The starting design was a 77-residue minibinder against beta-1,6-N-acetylglucosaminyltransferase from Klebsiella pneumoniae. It rested its first helix and its fourth and fifth strands against a largely hydrophobic target helix and the residues around it.

Target sequence: MKKIFCITCHKISNALSITVEYLSSFSENTILIHVDKKSKIEGFYNLLHFNKDNVVFIPDRIDVTWGTYSQIQASLNLFNKALEYDFDYLFYCQEMISHAYQMNKLMCN

Starting binder sequence: MKKIKLYKEGDRSVAALTDLDTGEVRTREFDSTDPDDAFSLLIDRVIYLVKNGYRIAEASRDEDDDFVIEIIAEPLN

The predicted pose of the binder on its target:
């Protein structure tokens, strides 16, 4: 079954790196990544396995401010990119902070 | 063609899905106006359309309220 994982992020974290490494290890998965325009993309290439055929950084990056339309715009860019692929399932993943543990967590729906 | 509109109704977020060919409207509401909840409600409807062969053709926000969002989706083919 073909799965697409649409991920938004603004910084490198262990949660992001571990999740992308795991999901991309399945050849039927495609990982689409939107990196906030404010971030330097080169660090993400080095840590998120940019040379894998199934990990794709989208080039049209949005300067994202939480709680604003820019957050939606980034998501819509990911979904339109996802439509270039055949898939059975589409997942949207975003980073969240667990208050109980004071750590970042990647949540997929 | 389909339209999704996110807006507030009192203390509730509403995501209305309109079939622009028939005029039929289906709504989902959530008892929160927190952006995390409201945007999730909107994104769920967008993902539903994308999974059913629609692409996002247009998107906009209200000039005075970043929370009020309209999305136009059209059949991929």
């Amino acid at each position: 079954m073909k799965k697409i994982f649409c991920i938004t992020c603004h910084k490198i974290s262990n949660a992001l790196s571990i999740t992308v490494e795991y999901l991309s290890s399945f050849s039927e998965n495609t990982i689409l990544i939107h990196v906030d325009k404010k971030s330097k993309i080169e660090g993400f290439y080095n840590l998120l396995h940019f040379n894998k055929d199934n990990v794709v950084f989208i080039p049209d990056r949005i300067d994202v401010t939480w709680g604003t339309y820019s957050q939606i715009q980034a998501s819509l860019n990911l979904f339109n990119k996802a439509l270039e692929y055949d898939f059975d399932y589409l997942f949207y993943c975003q980073e969240m902070i667990s208050h109980a543990y004071q750590m970042n967590k990647l949540m997929c729906n | 063609m389909k339209k999704i509109k996110l807006y507030k109704e009192g203390d509730r977020s509403v995501a209305a899905l309109t079939d622009l060919d028939t005029g039929e409207v289906r709504t989902r509401e959530f008892d929160s106006t927190d952006p995390d909840d409201a945007f999730s409600l909107l994104i769920d409807r967008v993902i539903y359309l994308v999974k059913n062969g629609y692409r996002i053709a247009e998107a906009s926000r209200d000039e005075d309220d970043d929370f009020v969002i309209e999305i136009i989706a059209e059949p991929l083919n």

All structures and effects described here were predicted by a model, and none has been checked by experiment.

Binder Phe39, Leu42, Ile43, Val46, Ile47 and Val50 lined the helix, facing a target surface that included Ile72, Leu76, Phe79 and Leu83. Binder strand 4 made backbone hydrogen bonds to target Tyr69 and Asn80. Each round introduced mutations into the template, the best binder so far, and was judged against it.

Round 1 combined Phe39Leu in the helix with Ile69Val in strand 5. The phenylalanine had nestled against target Gly67, Thr68, Gln71 and Ile72, and the isoleucine against target Tyr69 and Ile72. The pair was predicted to be strongly deleterious and was discarded. No reliable binding arrangement emerged. Both mutations removed hydrophobic bulk around target Ile72, which may have left that area poorly filled.

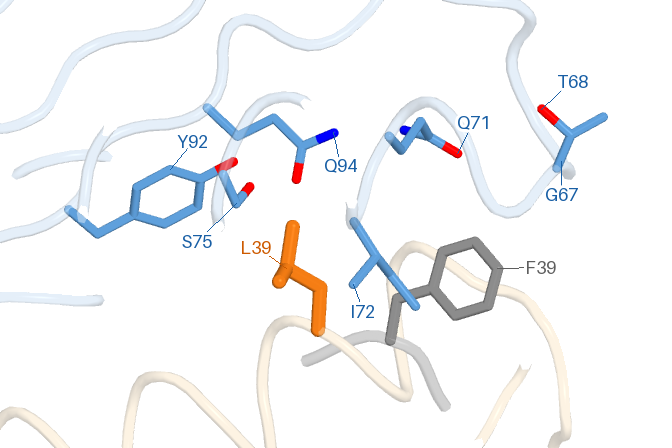
Phe39Leu near target Gly67, Thr68, Gln71 and Ile72, with the old side chain gray, the new one orange and target residues blue. In every panel, a dashed line is a polar contact in that particular model; the text goes by what most predictions agree on, which may be fewer bonds.

Round 2 tried Phe39Asp at the same site, with Lys51Arg at a helix position that touched target Leu90. By the model, this variant was much less likely to bind, so the template stood. Asp39 reached only target Ile72, and binder Pro35 and Asp66 lost contacts nearby, although Arg51 hydrogen-bonded to the target Leu90 backbone. A small, charged group was probably a poor substitute for the broad ring.

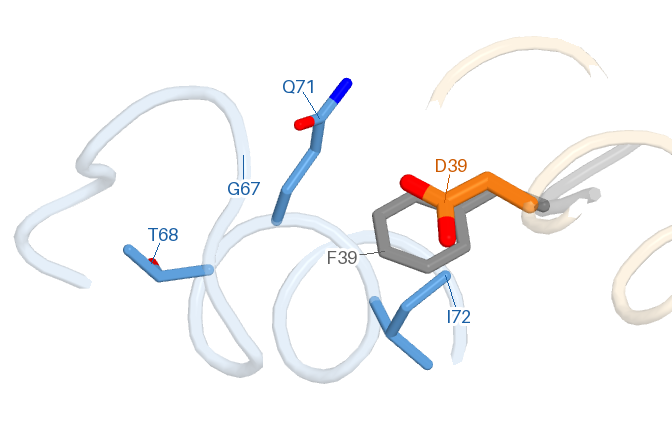
Phe39Asp beside target Gly67, Thr68, Gln71 and Ile72.

In round 3, Ile43Pro replaced a helix residue that met target Ile72, Phe79 and Tyr92. Asp66Glu lengthened a loop residue that touched target Thr68 and Tyr69 and hydrogen-bonded to the latter's backbone. Predicted binding weakened sharply, and both were dropped. The model could not place this binder with confidence. Proline was the likelier cause, since it lacks the backbone NH needed within a helix.

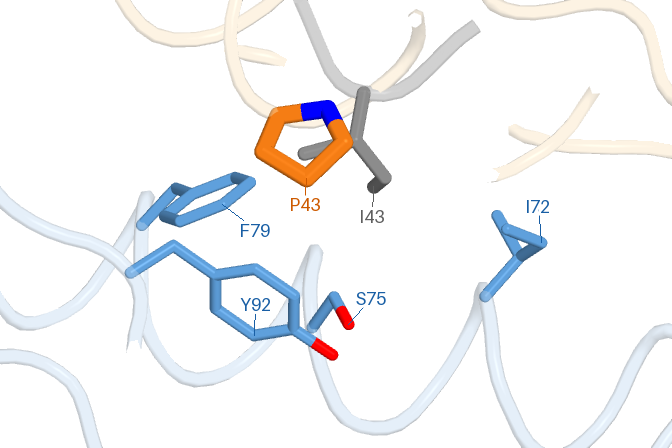
Ile43Pro, overlaid on the template's pose, with target Ile72, Ser75, Phe79 and Tyr92.

Round 4 paired Asp36Phe with Asp66Asn. Binder Asp36, early in the helix, had leaned on target Trp66 and hydrogen-bonded to it, while binder Asp66 held target Thr68 and Tyr69. The change was predicted to be highly deleterious and was not kept. With no dependable complex to inspect, the cause was unclear, though phenylalanine could not have supplied the side-chain hydrogen bond.

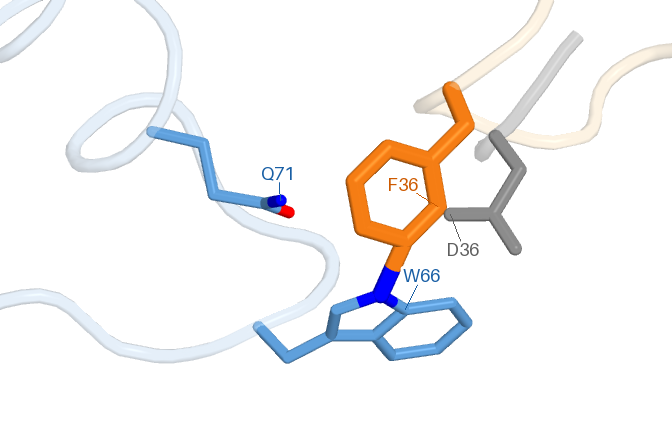
Asp36Phe next to target Trp66 and Gln71.

Round 5 made Asp36Gln at that Trp66 contact, plus Val50Met farther along the helix, where valine touched target Leu83 and Leu90. This pair was predicted to be beneficial and became the template. Gln36 stayed against target Trp66 and now hydrogen-bonded to target Gln71. Met50 contacted target Phe79, Leu83 and Met107, and binder Ile47 and Lys51 picked up target Leu106 and Met107, while some contacts with target Phe79, Leu90 and Tyr92 lapsed. The longer reach of either new side chain may have helped.

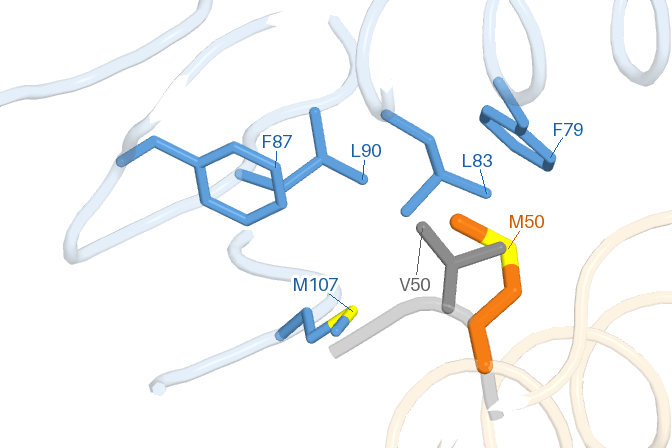
Val50Met among target Phe79, Leu83, Phe87, Leu90 and Met107.

Round 6 brought together Thr33Tyr, Gln36Ala and Asp66Glu. Loop residue Thr33 had no consistent target contact, Gln36 bridged target Trp66 and Gln71, and Asp66 lay against target Thr68 and Tyr69. The model made binding far less likely, and the variant was rejected. It found no settled orientation, so contacts offered no explanation. The bulky tyrosine may have disturbed its loop, alone or with the other mutations.

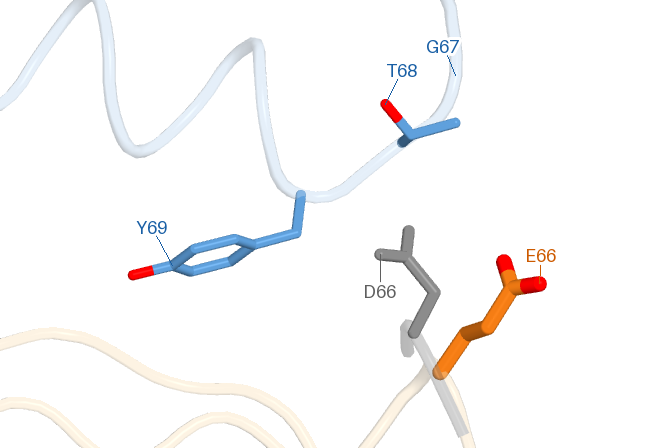
Asp66Glu beside target Gly67, Thr68 and Tyr69.

Round 7 introduced Ile43Asp, Met50Val and Ala59Ser. Ile43 had touched target Ile72 and Phe79, Met50 had reached target Phe79, Leu83 and Met107, and Ala59 in strand 4 had bonded to target Tyr69 through its backbone. The trio was predicted to strengthen binding and was carried forward. Asp43 hydrogen-bonded to target Ser75 while lying against Phe79 and Tyr92. Ser59 added close contact and another hydrogen bond with target Tyr69. The restored Val50 touched just target Leu83, and the contacts with target Leu106 and Met107 disappeared. Giving the target's Ser75 hydroxyl a polar partner plausibly helped, though no mutation was isolated.

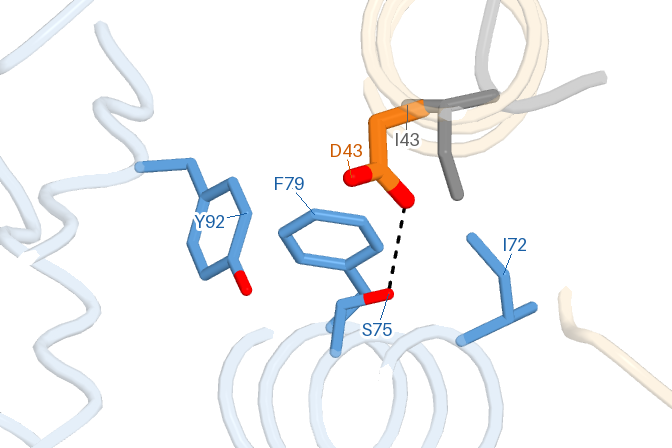
Ile43Asp with target Ile72, Ser75, Phe79 and Tyr92.

Round 8 tested Val50Glu, at the contact with target Leu83, and Ser59Ala, which removed the hydroxyl beside target Tyr69. A large loss of binding was predicted, leaving the template unchanged. No trustworthy complex was obtained. The glutamate was the main suspect, because burying a charge among hydrophobic target side chains is costly.

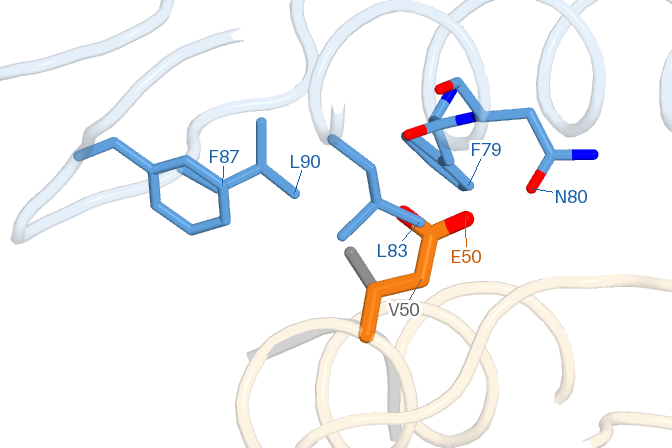
Val50Glu, overlaid on the template's pose, with target Phe79, Asn80, Leu83, Phe87 and Leu90.

In round 9, Pro35Ile altered the start of the helix, against target Gly67, and Val46Ala shrank a residue touching target Leu76 and Phe79. The model judged this variant more likely to bind, and it became the template. Ile35 still met target Gly67, while Ala46 kept only Phe79. The contacts did not explain the gain. Alanine's preference for helices, or a closer fit, may have contributed.

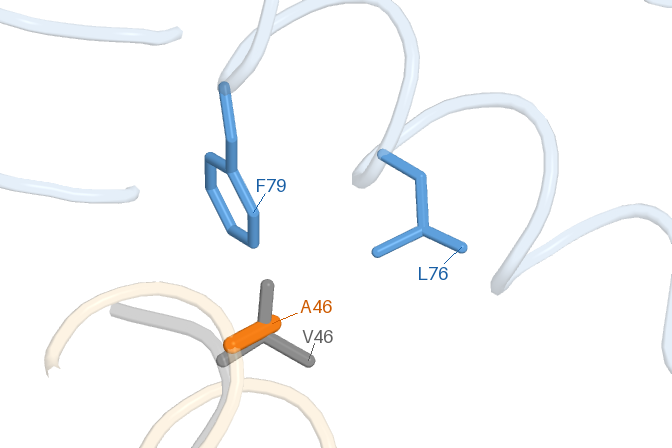
Val46Ala facing target Leu76 and Phe79.

Round 10 combined Phe39Tyr, at the ring contacting target Gly67, Thr68, Gln71 and Ile72, with Ile71Thr, in strand 5 against target Leu76. The result was predicted to be neutral, and the template was retained. Tyr39 kept most of the ring's contacts and hydrogen-bonded to the backbone of target Thr68 and Tyr69. Thr71 only grazed target Leu76, and binder Ser59 sat less closely against Tyr69. Gains and losses may have cancelled, or each may have been small.

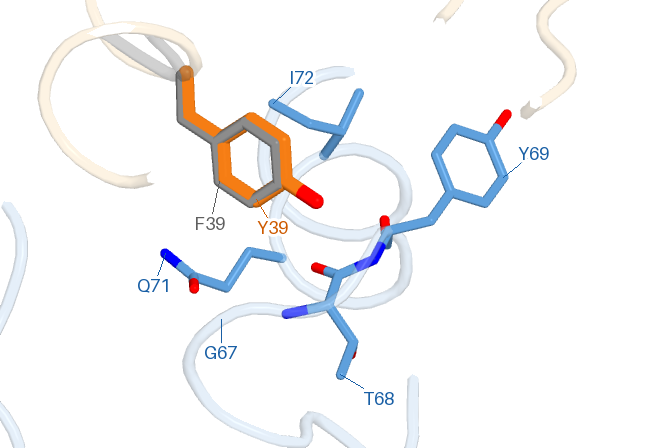
Phe39Tyr with target Gly67, Thr68, Tyr69, Gln71 and Ile72.

Round 11 removed that ring with Phe39Ala and added Ser60Ile and Arg61Leu in strand 4. Ser60 had made a backbone hydrogen bond to target Tyr69, and Arg61 had rested on the same tyrosine. These mutations were predicted to weaken binding greatly and were abandoned. Ala39 touched only target Ile72. Leu61 still met target Tyr69, but Ile60 scarcely did, and binder Asp66 lost its hold on Thr68 and Tyr69. As in round 2, losing the ring seemed to loosen this end of the interface, though the strand mutations could have shared the blame.

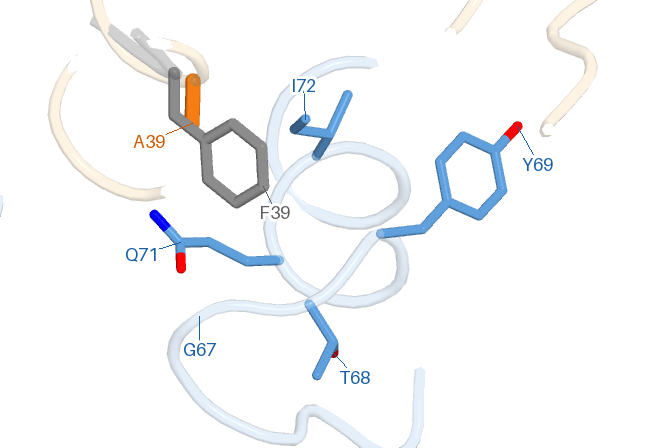
Phe39Ala near target Gly67, Thr68, Tyr69, Gln71 and Ile72.

Round 12 changed the helix with Leu42Val, Asp43Tyr and Val50Phe. Leu42 had touched target Ile72, Asp43 had bonded to target Ser75 beside Phe79 and Tyr92, and Val50 in this template met target Phe79, Leu83 and Leu90. The set was predicted to be strongly deleterious and was set aside. Val42 kept its contact, Tyr43 still bonded to target Ser75, and Phe50 reached target Met107. However, binder Ala46 and Ile47 lost target Phe79, and binder Asp66 lost Thr68. The added rings may have wedged the helix out of position.

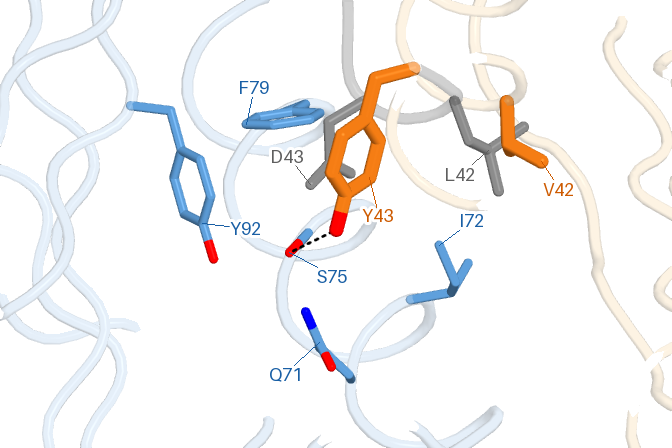
Asp43Tyr and Leu42Val with target Gln71, Ile72, Ser75, Phe79 and Tyr92.

Round 13 involved Lys3Glu, in strand 1 with no lasting target contact, and Arg61Lys, against target Tyr69. Predicted binding was essentially unchanged, and neither was adopted. Glu3 made no regular contact either, and Lys61 lay on the tyrosine as arginine had, suggesting that either long side chain could cover it.

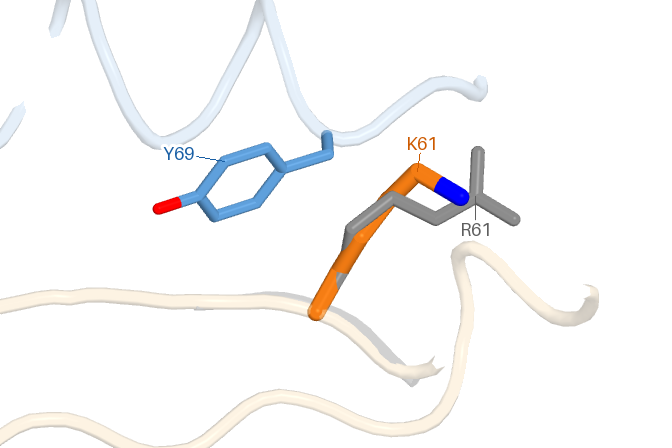
Arg61Lys beside target Tyr69.

Round 14 applied Gln36Ala and Ser59Ala, trimming the side chains that hydrogen-bonded to target Gln71 and Tyr69, respectively. By the model, the variant was about as likely to bind as the template, which stayed. Ala36 still touched target Trp66, and Ala59 kept its backbone bond and close contact with Tyr69. Both side-chain bonds therefore appeared dispensable here, which pointed further toward Glu50 as the problem in round 8.

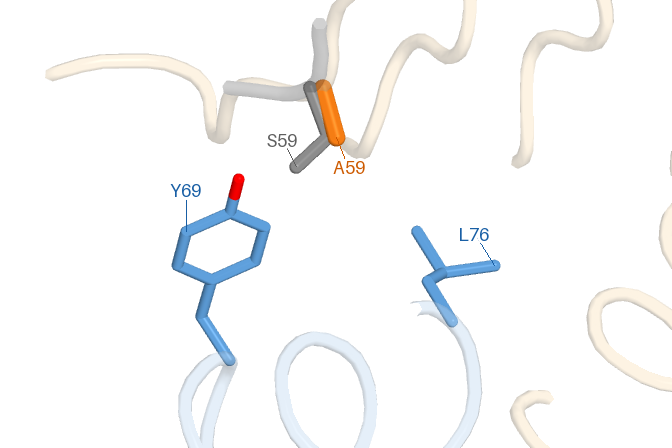
Ser59Ala with target Tyr69 and Leu76.

Round 15 placed Val50Phe in the patch formed by target Phe79, Leu83 and Leu90, and Asp66His in the loop against target Thr68 and Tyr69. Binding was predicted to be much weaker, and the pair was discarded. The binder could not be positioned reliably. Together with round 12, this suggested that a rigid ring fitted position 50 less well than valine or flexible methionine, though histidine may also have interfered.

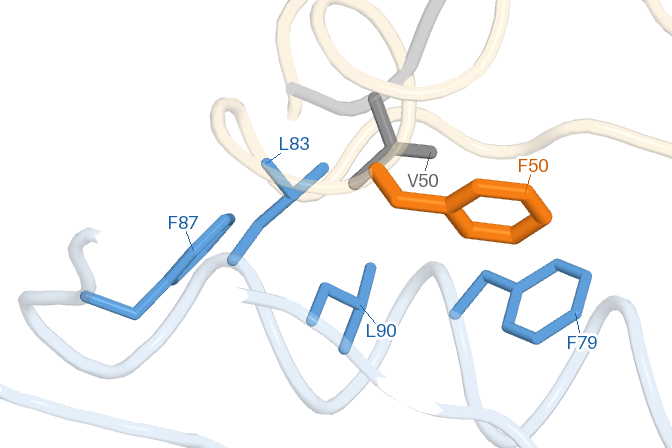
Val50Phe, overlaid on the template's pose, with target Phe79, Leu83, Phe87 and Leu90.

Round 16 shortened two helix residues: Gln36Asn, at the contact with target Trp66 and Gln71, and Leu42Val, at target Ile72. The predicted effect was neutral, so the template remained. Asn36 only brushed target Gln71, while Val42 maintained its contact. This tolerance for valine implicated the aromatic mutations in round 12.

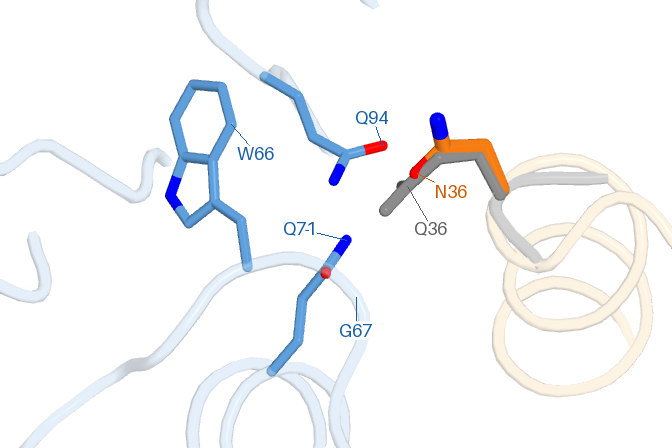
Gln36Asn near target Trp66, Gly67, Gln71 and Gln94.

Round 17 combined Gln36Ala, Ser60Leu and Asp66Glu. Gln36 had engaged target Trp66 and Gln71, Ser60 had bonded to target Tyr69 through its backbone, and Asp66 had held target Thr68 and Tyr69. The model predicted no appreciable change in binding, and the mutations were not retained. Ala36 touched target Trp66, as binder Ile35 now did, and Leu60 preserved the backbone bond. Glu66 made no persistent contact, so the aspartate's interactions seemed nonessential here. That cast suspicion on Pro43 and Tyr33 in rounds 3 and 6, although those rounds used earlier templates.

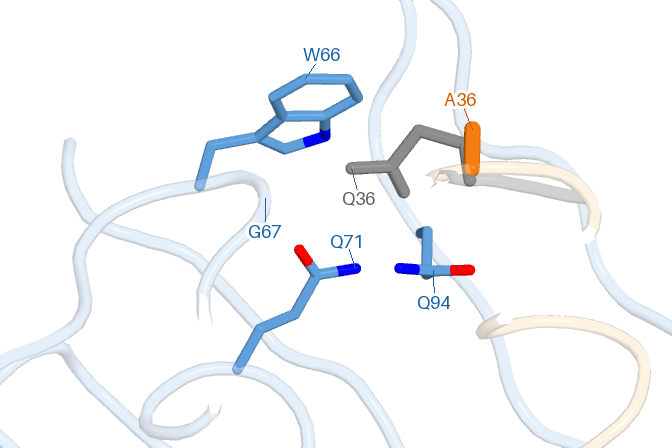
Gln36Ala near target Trp66, Gly67, Gln71 and Gln94.

Round 18 tried Leu42Tyr and Ile71Val, at binder residues touching target Ile72 and Leu76, respectively. This variant was far less likely to bind, by the model, and was dropped. Tyr42 still met target Ile72, while Val71 hardly reached Leu76. Because Thr71 had loosened the same contact in a neutral round, crowding by the tyrosine was the likelier cause, though the contacts did not show it.

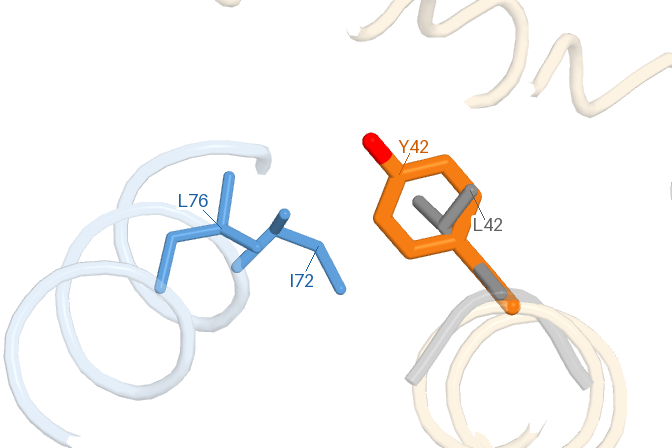
Leu42Tyr beside target Ile72 and Leu76.

Round 19 introduced Ile35Met, Phe39Tyr and Ser60Asn. Ile35 had touched target Gly67, Phe39 had covered target Gly67, Thr68, Gln71 and Ile72, and Ser60 had made its backbone bond to target Tyr69. The combination was predicted to be neutral and did not replace the template. Met35 and Asn60 preserved those contacts, and Tyr39 again bonded to the backbone of target Thr68 and Tyr69, while binder Asp66 sat less closely against Tyr69. The ring seemed to matter more than its hydroxyl.

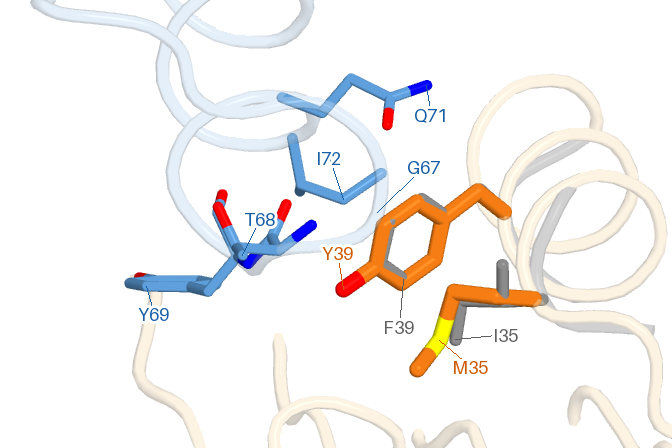
Phe39Tyr and Ile35Met with target Gly67, Thr68, Tyr69, Gln71 and Ile72.

The best design overall was the one from round 9, carrying Pro35Ile, Asp36Gln, Ile43Asp, Val46Ala and Ala59Ser. It was predicted to be far more likely to bind than the starting design, with a confidently modelled interface.

Final binder sequence: MKKIKLYKEGDRSVAALTDLDTGEVRTREFDSTDIQDAFSLLDDRAIYLVKNGYRIAESSRDEDDDFVIEIIAEPLN

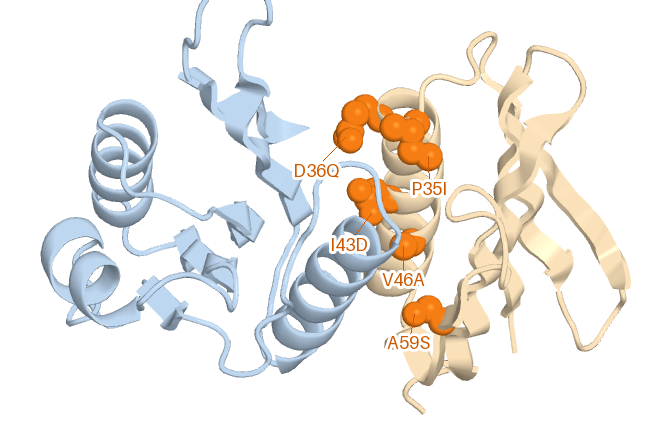
The final complex, with the target pale blue, the binder pale orange and side chains that differ from the start as orange spheres.

For this target, the predictions favored phenylalanine or tyrosine at binder position 39, covering target Thr68, Gln71 and Ile72. Along the rest of the helix they favored modest aliphatic side chains: leucine or valine at 42, alanine at 46, isoleucine at 47 and valine or methionine at 50, against target Ile72, Phe79, Leu83 and Leu90. Within this greasy face, aspartate at 43 supplied a partner for target Ser75. Strand 4 contributed backbone hydrogen bonds from binder positions 59 and 60 to target Tyr69, and from binder Ile56 to target Asn80. Binder positions 35, 36, 59, 60 and 61 each accepted more than one side chain.

The predictions argued against losing the ring at binder position 39, putting proline at 43, placing a negative charge at 50, or adding aromatic bulk at 42, 43 or 50, with weaker warnings against large rings at 33 and 36. Because every round changed several residues together, these preferences remained inferences from combinations.